The target was a polyketide cyclase from Eubacteriales, possibly a single domain of the full protein. Its binding site combined a strongly acidic loop with a largely hydrophobic surface, which included a helical stretch bearing further acidic residues.

Target sequence: MKKFEAQVSLMTGKSDKEIWDIWTDIANWTKWDDSTKVEIDGAFQVGSTIRCHTEGDDEPRCMTIVSVKENEEFTDQTVLPFGKITTSHIIKSFEGNIQVTHKIVAEMNDDMAAMFGTEIFPHIQSGIFEALNRLINL

The binder was a nanobody of 114 residues, numbered here sequentially rather than by an antibody scheme.

Starting sequence: DVQLQESGGGLVQAGGSLRLSCAASGSIDRILVVGWWRQAPGKEREFVARIFRGSTTDLADSVKGRFTISIDSAENTLALQMNRLKPEDTAVYYCFAAKFSEYWGQGTQVTVSS

Folding the sequences together gives this model.
Amino acid sequence: MKKFEAQVSLMTGKSDKEIWDIWTDIANWTKWDDSTKVEIDGAFQVGSTIRCHTEGDDEPRCMTIVSVKENEEFTDQTVLPFGKITTSHIIKSFEGNIQVTHKIVAEMNDDMAAMFGTEIFPHIQSGIFEALNRLINL
Amino acid sequence: DVQLQESGGGLVQAGGSLRLSCAASGSIDRILVVGWWRQAPGKEREFVARIFRGSTTDLADSVKGRFTISIDSAENTLALQMNRLKPEDTAVYYCFAAKFSEYWGQGTQVTVSS
Repeated sequence: MKKFEAQVSLMTGKSDKEIWDIWTDIANWTKWDDSTKVEIDGAFQVGSTIRCHTEGDDEPRCMTIVSVKENEEFTDQTVLPFGKITTSHIIKSFEGNIQVTHKIVAEMNDDMAAMFGTEIFPHIQSGIFEALNRLINL
Repeated sequence: DVQLQESGGGLVQAGGSLRLSCAASGSIDRILVVGWWRQAPGKEREFVARIFRGSTTDLADSVKGRFTISIDSAENTLALQMNRLKPEDTAVYYCFAAKFSEYWGQGTQVTVSS
């Protein structure tokens, strides 16, 4: 099992509630995420599945919510045939300013790791900053 | 969803050759791994050959030097060239693809007579 990590943290003038509202407004993720359509199976809660559709892909990426702390954090996981991706979303307060963090941890089977690190993960690294930057400027 | 359809199986004498083909309904270029697995009677399905995105190949030790795996992107097909076939290669051969999900073909029978 090989591990790949990427994290971005940005400061914002938005409140924790405003960031939370953006994260939980699933249908409008397309305004900051590179998805063409995003849906959720039921309420924004542990156990619900978020489906992200991307241009050119035949199937959506399905993420399960595994942790929710309102106005503080939520975490999702994508189980793949050869690995798992965990995405954390965290709000912290610094003297009245809000820091928003998006963190990705990908764990890949050893036989998949070279391909993933070469062909996939670099795009995840660049995309995570661009998405969060768009999010805080909504 | 990706749908997979194998062809090219059949009966062949030991020492002979066969070429299996797998047609895919979705773009094979967007798949993380494509390959071939086989299942002989009374045995578990076993790995034969695969191609990872980026064109790195992996073959089972039992077929190295005899089998070659390739992709034809223009035809959106996966191929397995099988040379110097042995009775032990007798099995149902399944086309396999994976990205967010696993996809399997229905299989094609290869029978190698002594």

All structures and binding effects described here were predicted by computation, and none was measured in a laboratory.

At the start, the binder's CDR1 met the acidic loop through S27 and R30, while its L32 lay against target I120. In CDR2, R50 formed a salt bridge with target D111, F52 covered target M112 and M115, and R53 rested on target M115 and I120. In CDR3, K99 paired with target D57, and F100, S101 and Y103 hydrogen-bonded to target E59. Binder A98 and E102 sat against target P81. Every swap below was made in the binder.

With I31→K in CDR1, computed binding went up. Isoleucine had made no lasting contact, whereas lysine formed salt bridges with target D58 and E59. Placing a positive charge beside the acidic loop probably explained the gain, and this design became the running best.

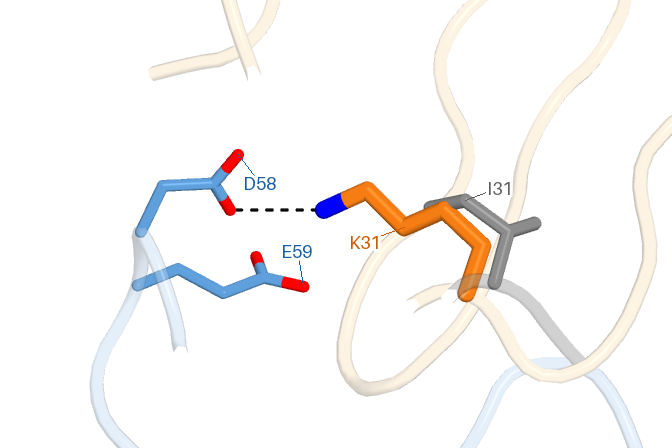
I31→K beside target D58 and E59, with the old side chain in gray, the new one in orange and target residues in blue. Here and below, any dashes link polar atoms that lie close in one sampled model; the text counts only contacts that most of the models share.

K31→M/G54→S/F100→L ranked lower and was set aside. Methionine gave up the new salt bridges. Leucine still touched target E59 and R61, but lost phenylalanine's contacts with target P60 and L80 and its backbone hydrogen bond to E59. Binder S27 also let go of target D58. New packing, from binder S54 onto target E119 and binder V33 onto target M112, apparently did not compensate, although no single swap could be blamed.

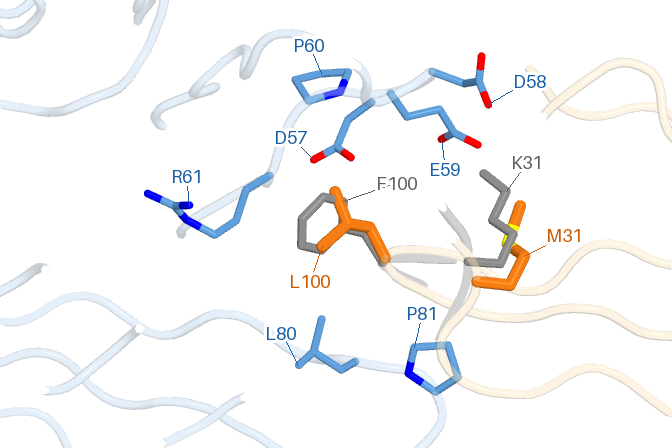
F100→L and K31→M near target D58, E59, P60, R61 and L80.

V33→Y/G54→K/F100→E ranked far worse than the running best. It could not be placed reliably on the target, so its contacts were unknown. Glutamate would have put a negative charge where the binder's F100 ring had lain against target E59, a plausible source of repulsion. Added bulk at binder positions 33 and 54, previously barely engaged, may also have interfered.

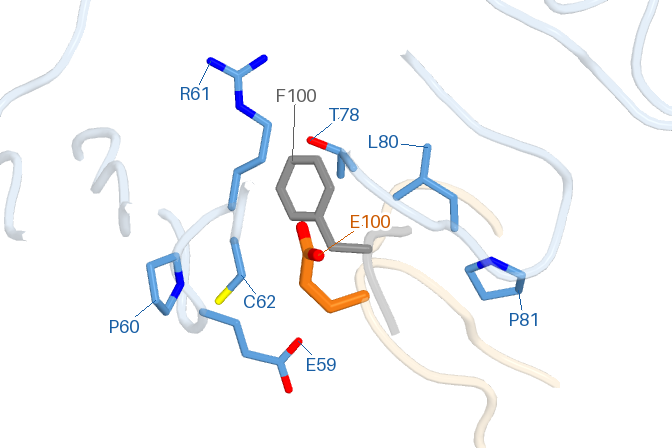
F100→E with target E59, P60, R61 and L80.

S27→G left predicted binding essentially unchanged and was not kept. This CDR1 position lost its backbone hydrogen bond to target D58, and binder K31 lost its bridge to target E59. Meanwhile binder V33 reached target M112 and binder R53 reached target E119, so gains and losses may have cancelled.

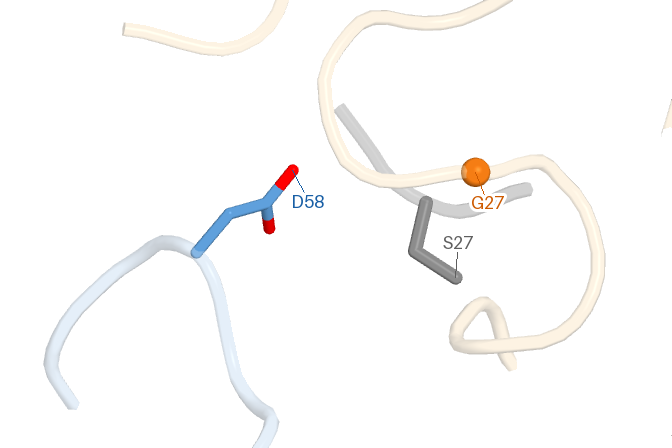
S27→G beside target D58.

Computed binding fell steeply with G26→F/L32→H/E102→S, and no dependable arrangement of the complex emerged. Binder L32 had rested on target M115 and I120, a greasy surface that may suit polar histidine poorly. However, the design also replaced a flexible glycine near target D58 and shortened the side chain touching target P81, leaving the cause open.

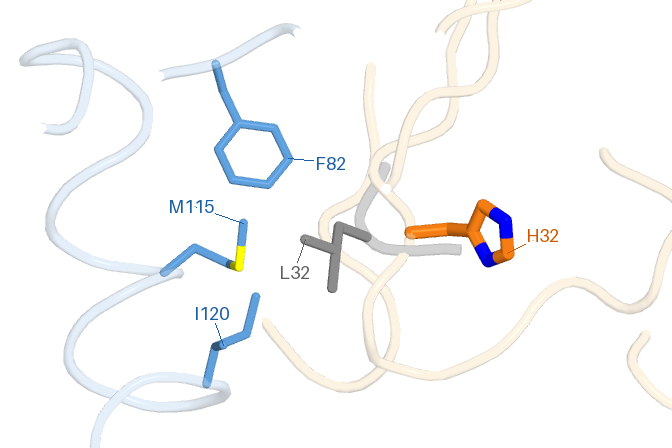
L32→H with target F82, M115 and I120.

V33→Y/F100→L/Y103→F was a much poorer predicted binder, and its position on the target was uncertain. In CDR3 it removed the F100 ring and the hydroxyl of Y103, a residue that had hydrogen-bonded to target E59. Either loss could have loosened the hold on the acidic loop, and the bulky tyrosine in CDR1 was another suspect.

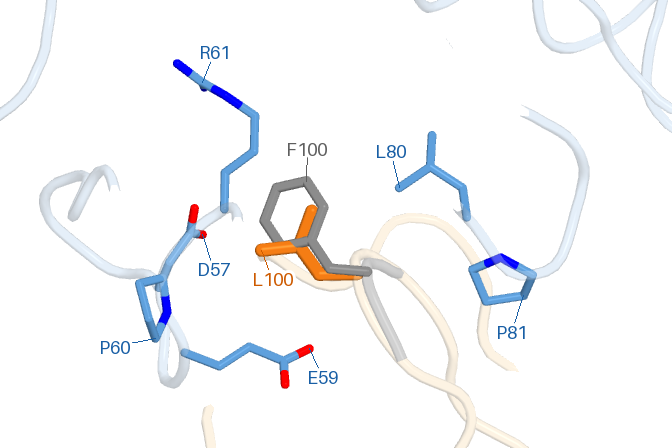
F100→L among target E59, P60, R61 and L80.

E102→F alone sharply reduced predicted binding. The CDR3 glutamate had leaned on target P81, and the variant had no trustworthy binding geometry. Aromatic rings often stack well on proline, so the earlier contact did not explain the result. The ring may have been too bulky here, or may have altered the shape of CDR3.

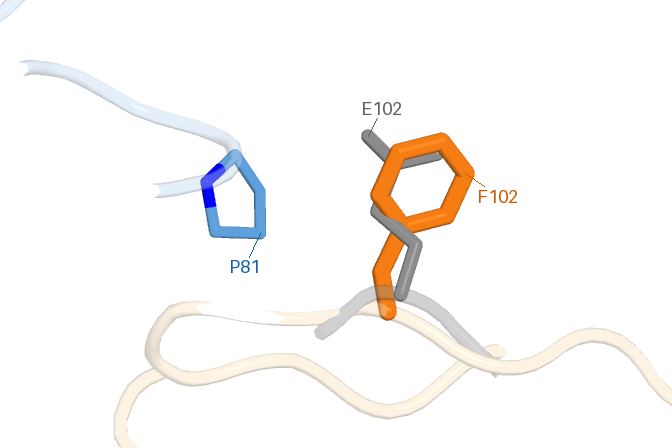
E102→F near target P81, with the variant overlaid on the earlier design's pose.

G26→H/R53→K/F100→L also ranked far lower, with no well-defined placement. It changed the glycine near target D58, the arginine on target M115 and I120, and the ring spanning target E59 to R61. Every design so far that replaced binder F100 had fared worse, which suggested that the ring mattered, but each had carried other swaps too.

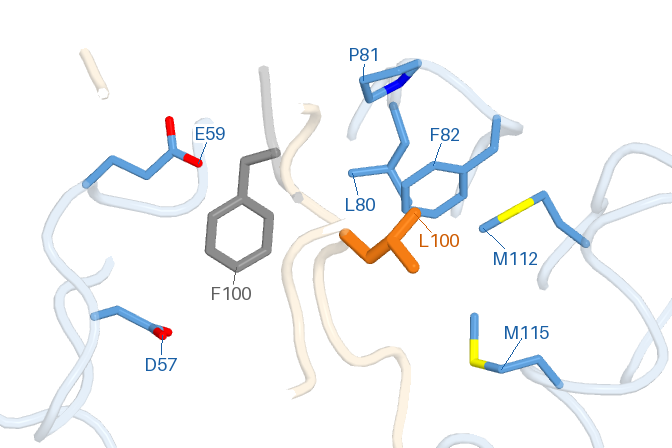
F100→L overlaid on the earlier design's pose, with target residues including E59, L80, P81 and F82.

R50→K in CDR2 ranked about level with the running best, which still carried only I31→K. Lysine preserved the salt bridge to target D111, suggesting that either positive side chain could serve. Arginine stayed.

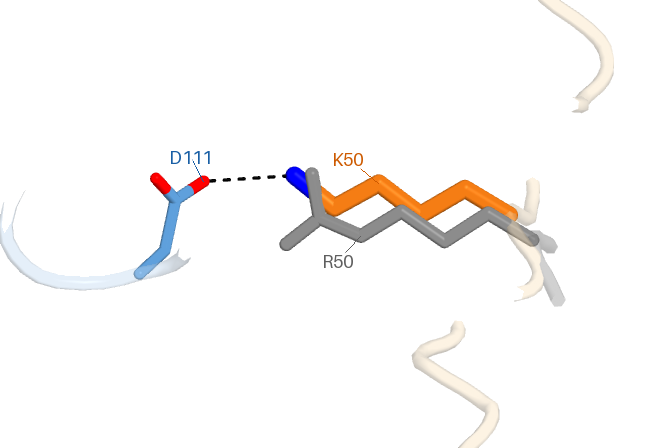
R50→K beside target D111.

Predicted binding was reduced by F52→W/G54→T. Tryptophan lay against target D111 and M112, where phenylalanine had covered M112 and M115, and threonine touched target M115 and E119. Elsewhere, binder R30 lost its bridge to target D57 and binder R53 left target I120. The larger CDR2 residues may have nudged the nanobody out of its former fit.

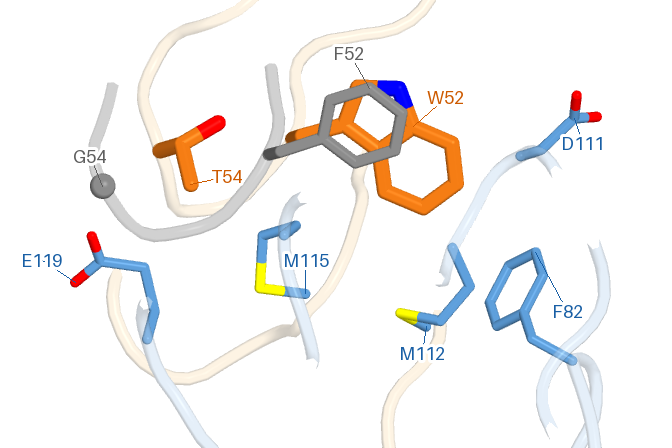
F52→W and G54→T with target D111, M112, M115 and E119.

R50→W made a poorer predicted binder. Tryptophan packed against target D111 and M112, and binder F52 gained contact with target E119, but the salt bridge to D111 was gone. Since lysine had been tolerated, the positive charge seemed to be worth more than extra packing.

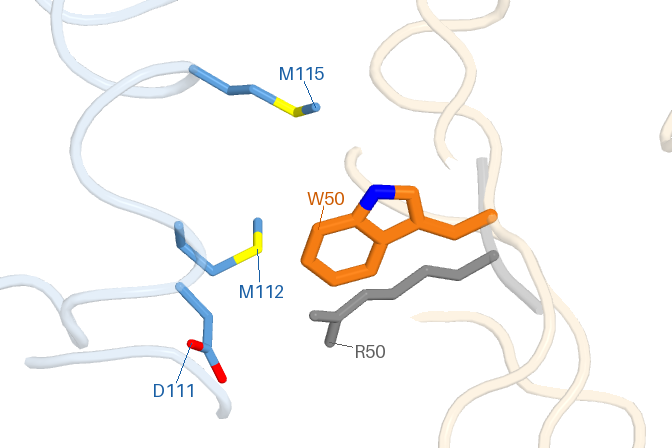
R50→W with target D111, M112 and M115.

With R53→I, computed binding went down. Arginine had lain across target M115 and I120, while isoleucine made no persistent contact. Although hydrophobic, the shorter, branched side chain probably could not reach that surface, and the swap was dropped.

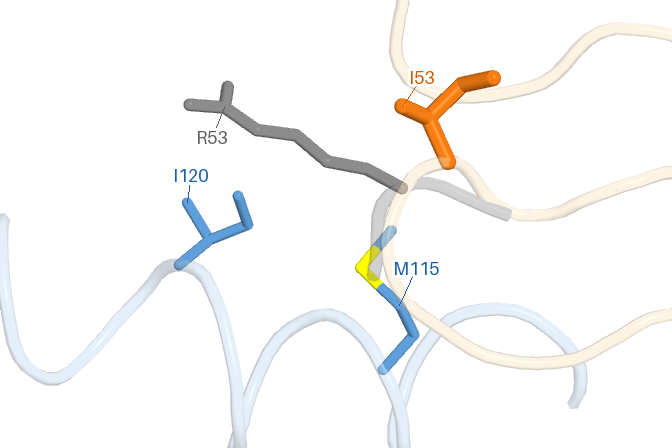
R53→I near target M115 and I120.

S27→T/R53→K ranked higher and became the running best. Threonine kept the backbone hydrogen bond to target D58, and lysine kept the packing on target M115 and I120, consistent with a need for length at that position. Binder V33 also settled against target M112. The contacts changed too little to show which swap helped.

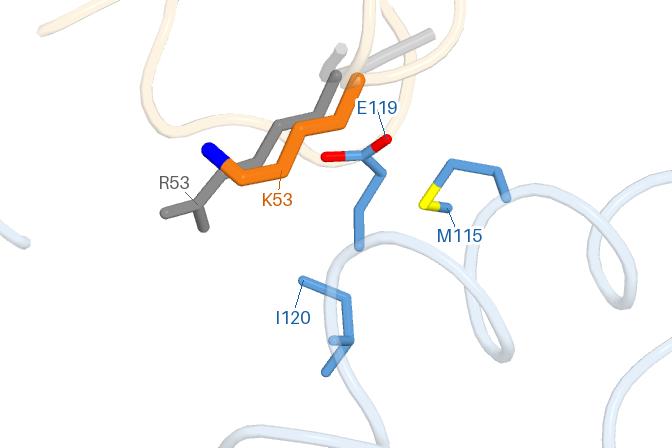
R53→K with target M115, E119 and I120.

Against this new running best, K31→W/L32→Y made little difference to computed binding and was not carried forward. Tryptophan traded the salt bridges for packing on target E59, while tyrosine covered target F82, M115 and I120 as leucine had. The backbone bond to target D58 shifted from binder T27 to G26, and binder S101 lost its bond to target E59. Aromatic packing may have offset the lost charge pairing.

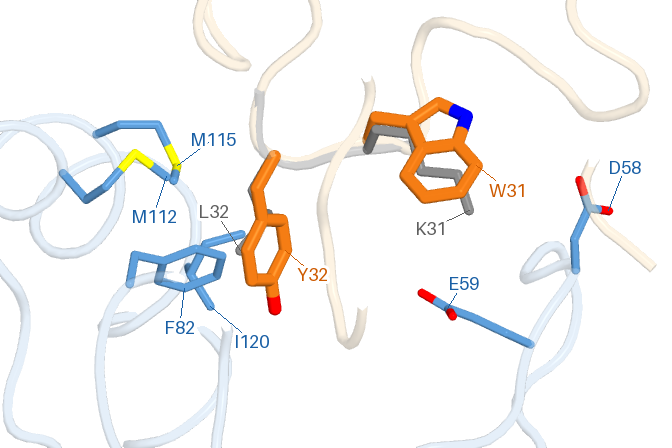
K31→W and L32→Y with target D58, E59, F82, M115 and I120.

Predicted binding improved with L32→V/A98→V/S101→V, and all three swaps were kept. V32 stayed on target F82 and M115 but left I120. In CDR3, alanine had only grazed target P81, whereas V98 pressed against both P81 and F82. V101 gave up serine's hydrogen bond to target E59. Better filling of the hydrophobic surface was a plausible reason, though none of the valines was tested alone.

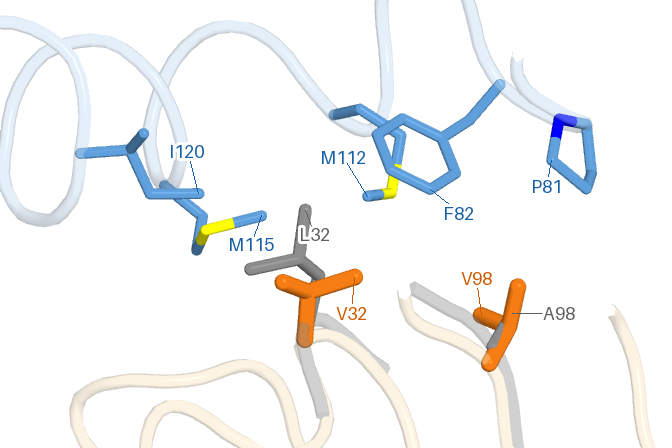
L32→V and A98→V with target P81, F82, M115 and I120.

R30→S in CDR1 ranked better and was adopted. Arginine had bridged to target D57, packed against G56 and hydrogen-bonded to the target backbone at E55 and G56. Serine merely brushed the loop, and binder K31 lost its bridge to target E59. The contacts did not explain this gain, though a small residue may have let CDR1 sit with less strain.

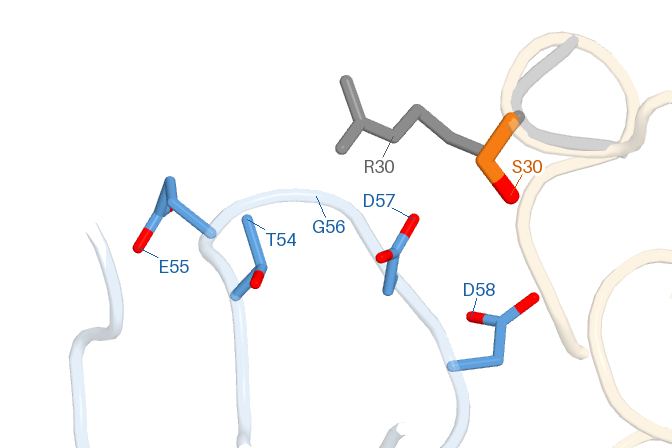
R30→S beside target residues T54 to D58.

The best design overall carried S27→T/R30→S/I31→K/L32→V/R53→K/A98→V/S101→V. It ranked far higher than the starting nanobody and had a confidently predicted interface.

Final sequence: DVQLQESGGGLVQAGGSLRLSCAASGTIDSKVVVGWWRQAPGKEREFVARIFKGSTTDLADSVKGRFTISIDSAENTLALQMNRLKPEDTAVYYCFAVKFVEYWGQGTQVTVSS

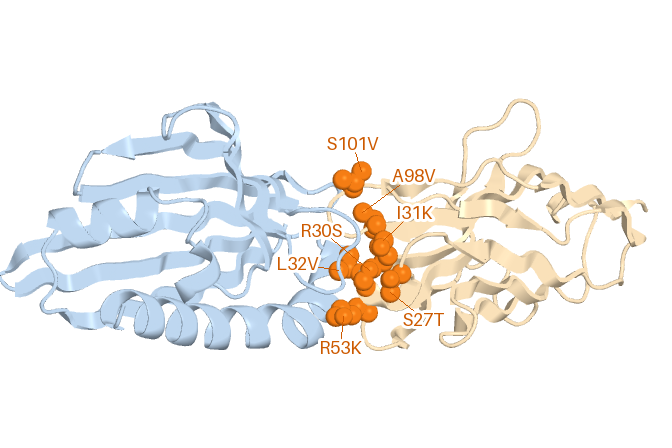
The final complex, with the target in pale blue, the binder in pale orange and side chains that differ from the start as orange spheres.

Overall, the predictions favored well-placed positive charges around a snug hydrophobic center. Binder K31 paired with target D58, binder K99 with target D57, and arginine or lysine at binder position 50 with target D111. Hydrogen bonds from binder T27, F100 and Y103 also held the acidic loop. Charge was not needed everywhere, since serine beat arginine at binder position 30, and tryptophan at 31 was tolerated alongside tyrosine at 32. Over target P81, F82, M112, M115 and I120, the favored binder offered compact valines at 32, 33 and 98, phenylalanine at 52 and a long side chain such as lysine at 53, while its F100 ring spanned target E59 to R61 and L80.

The clearest things to avoid in the binder were trading the charge at 50 for tryptophan, shortening 53 to isoleucine and replacing E102 with phenylalanine. On the weaker evidence of combined swaps, the predictions also disfavored losing the F100 ring or adding bulk at 26, 33, 52 or 54.